The binder covers a patch of strands and adjoining loops on a PepSY domain-containing protein from Roseimicrobium. It is a nanobody, and it reaches this surface mostly through CDR3. All structures and binding outcomes here are computed predictions, with nothing measured experimentally.

The target: MIGTPWKSVFALVVAGLSLCSVAKAQELKLNECPPAVQSTIQSNGQGGTLTELKLVDRDGGTFYVAEIGLPENRDMKLYIAPDGTLVRSRKEIDFRETPAKVRSTVLSLMPAGSTVTDVDVDTTEGVTIYVVEFKVSEQLERKITMNAEGAVMSEHDKTRRSK

The starting nanobody: QVQLVESGGGLVQAGGSLRLSCAASERSIRYYSMGWFRQAPGKEREFVAAISWNGGSTDYADSVKGRFTISRDNNKNTISLQMNSLKPEDTAVYYCAAFDFPFPSRSPILFDHWGQGTQVTVSS

Co-folded model of the target and the binder:
Amino acid sequence: MIGTPWKSVFALVVAGLSLCSVAKAQELKLNECPPAVQSTIQSNGQGGTLTELKLVDRDGGTFYVAEIGLPENRDMKLYIAPDGTLVRSRKEIDFRETPAKVRSTVLSLMPAGSTVTDVDVDTTEGVTIYVVEFKVSEQLERKITMNAEGAVMSEHDKTRRSK
Amino acid sequence: QVQLVESGGGLVQAGGSLRLSCAASERSIRYYSMGWFRQAPGKEREFVAAISWNGGSTDYADSVKGRFTISRDNNKNTISLQMNSLKPEDTAVYYCAAFDFPFPSRSPILFDHWGQGTQVTVSS
Repeated sequence: MIGTPWKSVFALVVAGLSLCSVAKAQELKLNECPPAVQSTIQSNGQGGTLTELKLVDRDGGTFYVAEIGLPENRDMKLYIAPDGTLVRSRKEIDFRETPAKVRSTVLSLMPAGSTVTDVDVDTTEGVTIYVVEFKVSEQLERKITMNAEGAVMSEHDKTRRSK
Repeated sequence: QVQLVESGGGLVQAGGSLRLSCAASERSIRYYSMGWFRQAPGKEREFVAAISWNGGSTDYADSVKGRFTISRDNNKNTISLQMNSLKPEDTAVYYCAAFDFPFPSRSPILFDHWGQGTQVTVSS
């Protein structure tokens, strides 16, 4: 029988170390998913356009990530177990679409002159949180995670590096 | 990026106890919920215990309730699993995992960061 192609040996050497727990992602078409996963994507797409679908295999197991394009160049990600269960969704929204108590909390914590740069709503296993990022300075961005009542659960600073 | 390293595994007789520790580095785990999972040879990785970001909520698999206790020390950037009344069926590799979400989950696919595991062997 024909042996292994020569180039696969070179690819392994150049790629460096292979670990047993390496995460892998494969782009798929919708019809390549289990029917239950297809149904979940169709039911939860909110009228958007499926822009990317991946099968992810990592230490915690296998799942599907569907990226849905929404108006105003926003996106939504659906995280779906092989049996079709939607385990997490994350959707970009406008700051004005957050609950009033979330907006009040963010505004009370923002320094003068800072701007909101990203707002996500994350619903995981029936629990919804809001993640708001704002630029404090050219070098510092702050991420605040809240429930719908505006109670702060985490506050995280990220230092930005310019090239 | 959170890096997780488990320790405290070993060989113990049935009825004995072990305390596993998971040290996090590179980033604080203060804002993560954390979990312990285990995997015996030839079996799927199964949920053992989880704890919310502030320790205010915990969850346990039925098979370990009353015997195992998850805890966290955010000042030391660690989580722990106290395992009492160990049985041979507790034999497995135990994994620490972190989920970038405040509340615990039993679903391993939600956990973003995993340790390499520590072996626990319970002899009869």

Numbering is sequential along each chain, not by an antibody scheme. Changed residues are always the binder's, and the residues they touch are the target's.

We begin with F to W at positions 99 and 111 in CDR3. F99 rests on T124, and F111 makes a backbone hydrogen bond to R58. The variant is predicted to impair binding, and we keep the starting design as the parent sequence. Neither tryptophan can be placed reliably, so crowding is only a guess.

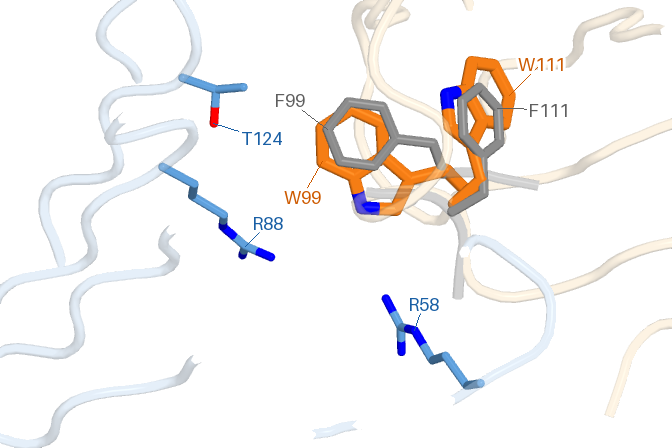
F to W at positions 99 and 111 near target R58, R88 and T124, with old side chains gray, new ones orange and target residues blue. Dashes in these pictures mark polar contacts in a single prediction; a bond that most other predictions lack is treated as absent in the text.

Next is S to N at position 107, where serine grazes E125. The modelled interface improves, and this becomes the parent sequence. Asparagine brushes both V87 and E125, contacts too faint to explain the gain.

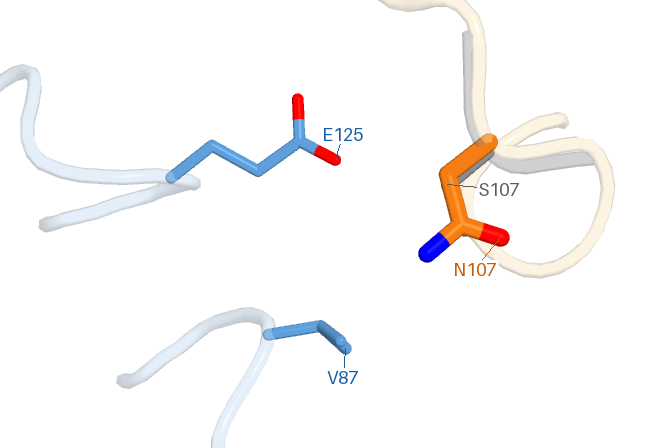
S to N at position 107, with target V87 and E125.

Now take F to R at position 111 and D to E at position 112. Both old residues hold R58, by a backbone hydrogen bond and a salt bridge respectively. This variant is expected to be a weaker binder and is dropped. Both bonds disappear, perhaps because arginine repels R58 or the longer acid sits poorly.

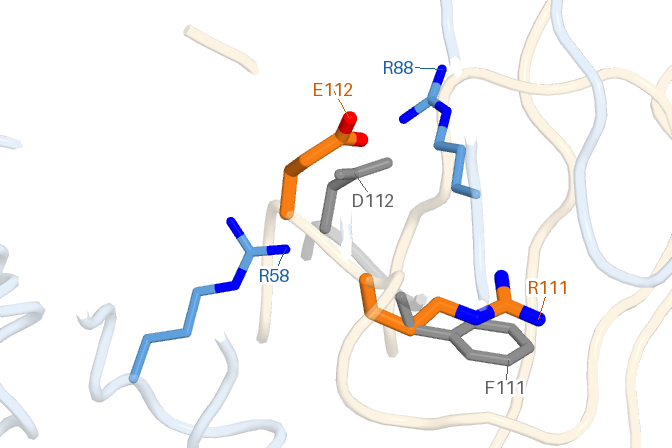
F to R at position 111 and D to E at position 112, with target R58 and R88.

Consider I to V at position 109. Isoleucine lies against G61, F63, A81 and V87, while its backbone bonds to R58 and G60. The modelled interface deteriorates sharply, so isoleucine stays. Valine keeps the bonds but loses A81 and V87, suggesting that its shorter reach is costly in this setting.

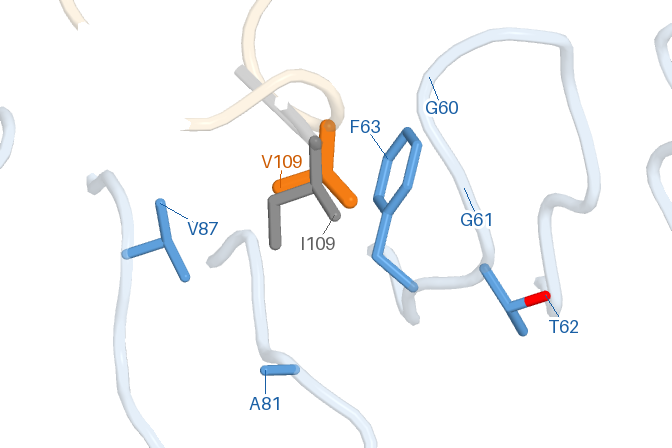
I to V at position 109, with target F63, A81 and V87.

We pair Y to K at position 31, in CDR1, with F to H at position 101. Y31 touches S154 and bonds to the E155 backbone; F101 spreads over D122, T124, V127 and I129. The pair is predicted to be damaging and is discarded. Lysine brings positive charge near K143, and the more polar histidine hardly touches the patch. Either could be responsible.

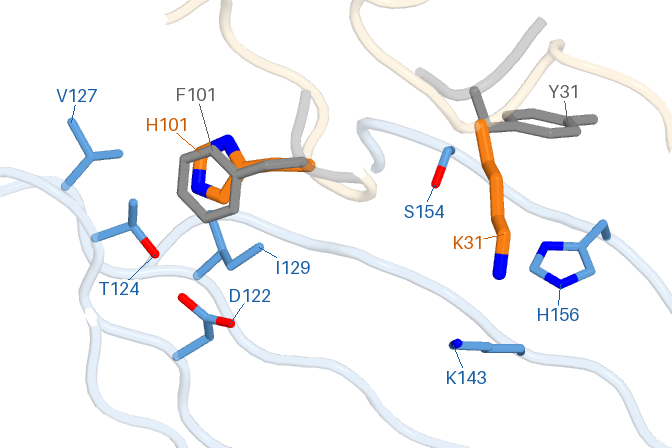
Y to K at position 31 and F to H at position 101, with target V127, I129 and K143.

Another variant has Y to D at position 31, beside S154 and E155, and P to L at position 108, where proline rests on G60. It is predicted to improve binding and becomes the parent sequence. Aspartate hydrogen-bonds to S154 and H156, and plausibly suits nearby K143. Leucine covers G60 and G61, although the binder's I109 loses its G60 bond and A81 contact. The credit cannot be divided.

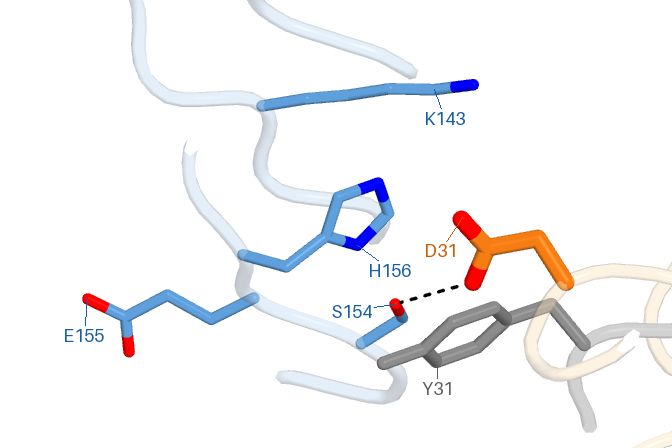
Y to D at position 31, with target K143, S154 and H156.

Then come I to V at position 109, now lying against G61, F63 and V87, and D to E at position 112, the salt-bridge partner of R58. These changes are predicted to be tolerated, with no clear gain, and are not kept. Valine packs only on F63, while glutamate trades the bridge for a hydrogen bond to Y79. Valine may cost less with the A81 contact already gone.

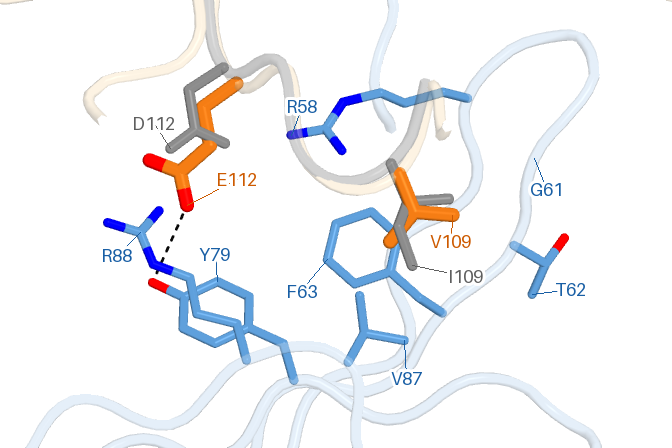
I to V at position 109 and D to E at position 112, with target R58, F63 and Y79.

We try D to M at position 100, F to L at position 103 and L to Q at position 108. D100 forms a salt bridge with R88, F103 touches V127 and M153, and L108 covers G60 and G61. We expect a much weaker binder, and the parent sequence stands. The bridge goes, as do the contacts from 103 to M153 and from 108 to G61, so the cost may be shared.

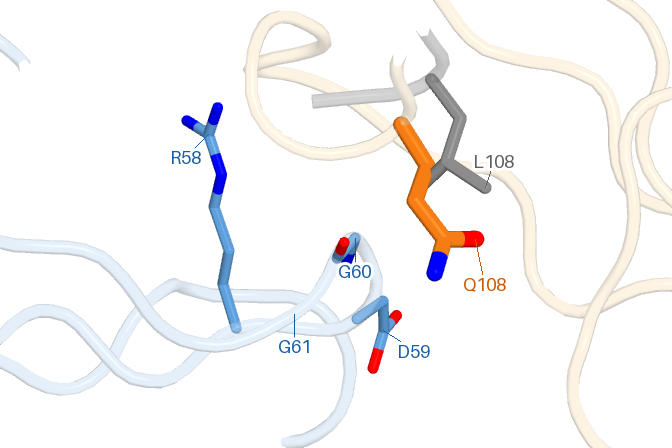
L to Q at position 108, with target R58 through G61.

Take R to Y at position 30, F to L at position 99 and L to E at position 108, whose old residues touch H156, T124 and the G60–G61 pair respectively. The modelled interface deteriorates, and we keep none. Tyrosine adds S154, but leucine leaves T124, and glutamate gives up the glycines while its backbone bonds to R58. Lost packing may matter, as may the loss of the binder's salt bridges to D59 and R88.

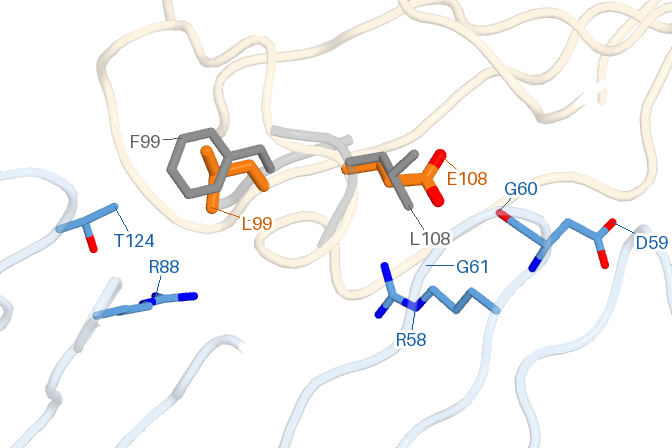
F to L at position 99 and L to E at position 108, with target R58, G60 and T124.

Now S to N at position 52, a CDR2 site without steady contact, joins I to V at position 109, which touches G61, F63 and V87. Binding is predicted to be impaired, so the parent sequence remains. Asparagine finds no partner, valine loses G61 and V87, and the binder's D100 loses its bridge to R88. The cause may be partly indirect.

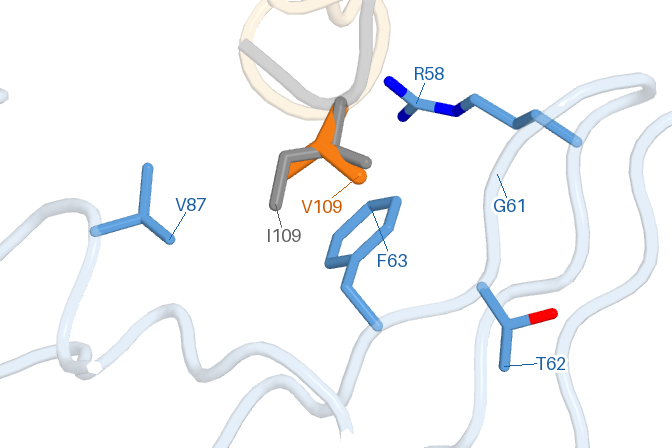
I to V at position 109, with target G61, F63 and V87.

Next are S to K at position 105, which hydrogen-bonds to E125, and L to S at position 108, over G60 and G61. This is predicted to be highly damaging and is set aside. Lysine settles on T124 instead of pairing with E125, and serine bonds to G60 but leaves G61. The new contacts apparently cannot replace the old.

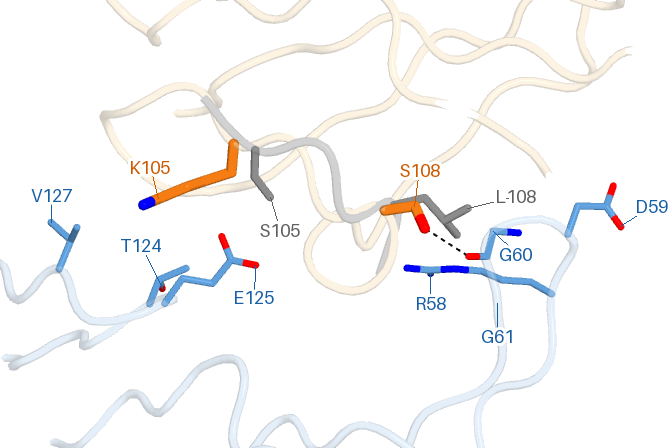
S to K at position 105 and L to S at position 108, with target G60, T124 and E125.

We combine L to I at position 108, I to V at position 109 and F to Y at position 111. The old residues cover G60 and G61, lie against G61, F63 and V87, and bond to R58, respectively. The combination is predicted to be advantageous and becomes the parent sequence. Isoleucine packs on R58 and G60, valine on F63, and both 109 and 111 keep their backbone bonds to R58. The binder's W114 also reaches R58, and its D112 bonds to Y79. A better joint fit around R58 may offset valine's lost contacts.

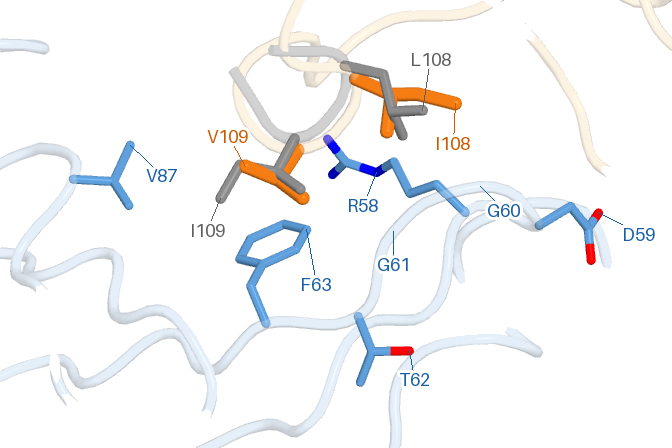
L to I at position 108 and I to V at position 109, with target R58, G60 and F63.

Consider W to E at position 53, F to V at position 101 and S to N at position 105. W53 covers T145, M153 and S154, F101 spans D122, T124, V127 and I129, and S105 bonds to E125. The modelled interface deteriorates greatly, and the variant is dropped. Asparagine preserves the bond, but glutamate only bonds to S154 and valine only touches I129. Losing two broad aromatic surfaces is the likely cost.

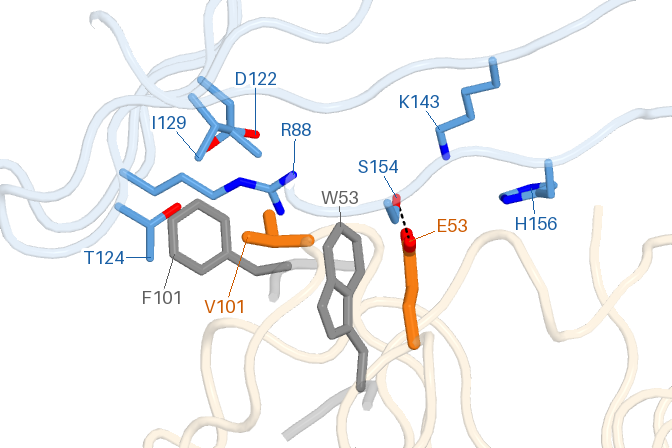
W to E at position 53 and F to V at position 101, with target T124, I129 and S154.

Then we have S to G at position 105, the partner of E125, and I to P at position 108, against R58 and G60. A far weaker binder is expected, so both are discarded. Glycine lacks the hydroxyl for E125, and proline touches only G60. Both may also alter the loop's shape.

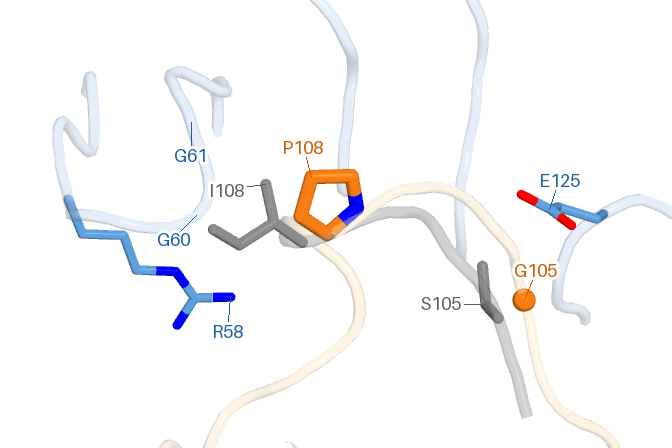
S to G at position 105 and I to P at position 108, with target R58, G60 and E125.

Take F to L at position 99, on T124, with I to L at position 108, on R58 and G60. The pair is predicted to impair binding severely and is not kept. Leucine at 108 preserves both contacts, whereas leucine at 99 again leaves T124. That points to the lost ring, without isolating it.

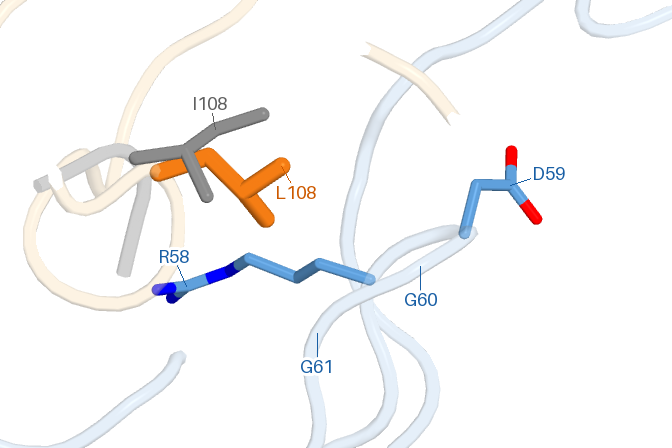
I to L at position 108, with target R58 through G61.

We try D to N at position 100, F to I at position 101 and F to Y at position 103. D100 makes a backbone bond to R88, F101 spans D122, T124, V127 and I129, and F103 touches V127 and M153. The predicted damage is large, and the parent sequence stands. Asparagine still bonds to R88, but isoleucine retreats to R88 and D122, and tyrosine leaves M153 to bond with the T124 backbone. New hydrogen bonds seem a poor exchange for hydrophobic packing here.

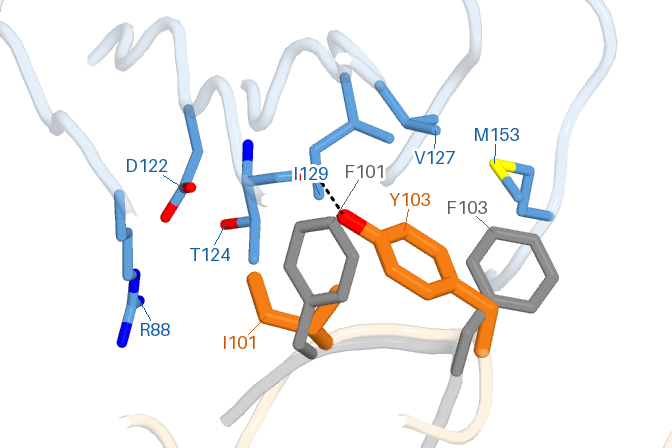
F to I at position 101 and F to Y at position 103, with target T124, I129 and M153.

Now come N to Q at position 107, which brushes V87 and E125, and I to V at position 108, against R58 and G60. The variant is expected to be a much weaker binder and is dropped. Glutamine gains a bond to E125, but valine only skims the loop, and the binder's W114 leaves R58. Looser packing there is a plausible cause.

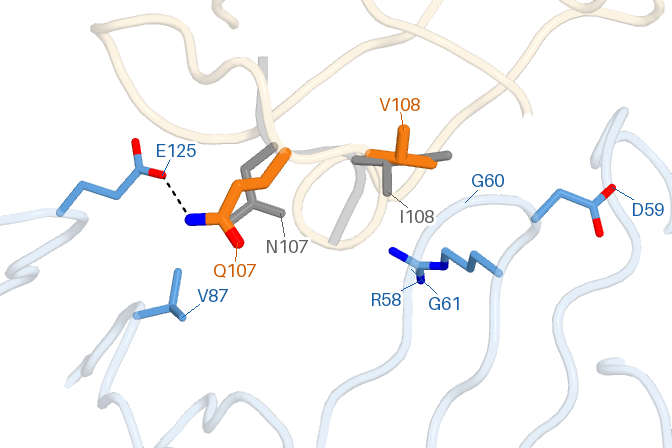
N to Q at position 107 and I to V at position 108, with target R58, G60 and E125.

The best design overall carries D31, N107, I108, V109 and Y111. Its modelled interface is confident, and it is predicted to bind far better than the starting nanobody.

Its sequence: QVQLVESGGGLVQAGGSLRLSCAASERSIRDYSMGWFRQAPGKEREFVAAISWNGGSTDYADSVKGRFTISRDNNKNTISLQMNSLKPEDTAVYYCAAFDFPFPSRNIVLYDHWGQGTQVTVSS

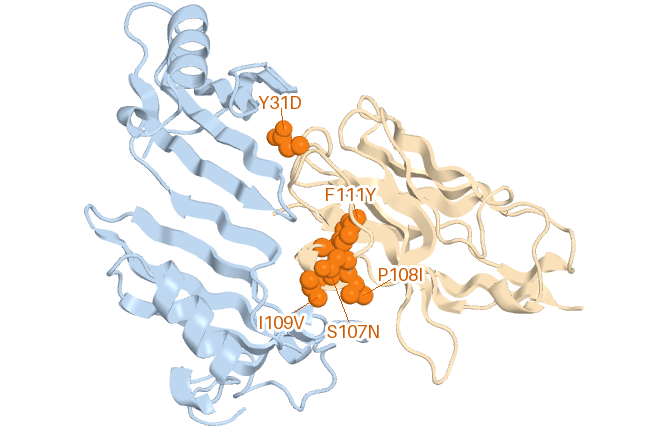
The whole final complex, with the target pale blue, the binder pale orange and side chains that differ from the start as orange spheres.

So what does this target want? The predictions favor aromatic binder residues W53, F99, F101 and F103 over the target surface running from T124 through V127 and I129 to M153, with the binder's P102 and L110 adding packing. At the target's R58–G61 loop, they favor a sizeable aliphatic side chain at binder position 108, backbone bonds from 109 and 111, and an acid at 112. Around the edges, they favor aspartate at 31 facing the target's K143 and H156, serine at 105 for its E125, and asparagine at 107.

They disfavor shrinking the aromatics, putting small or polar residues at 108, and placing positive charge beside the target's K143 or R58, though these lessons come from combined changes. Valine at 109 is favored only together with I108 and Y111, so that stretch is best judged as a unit.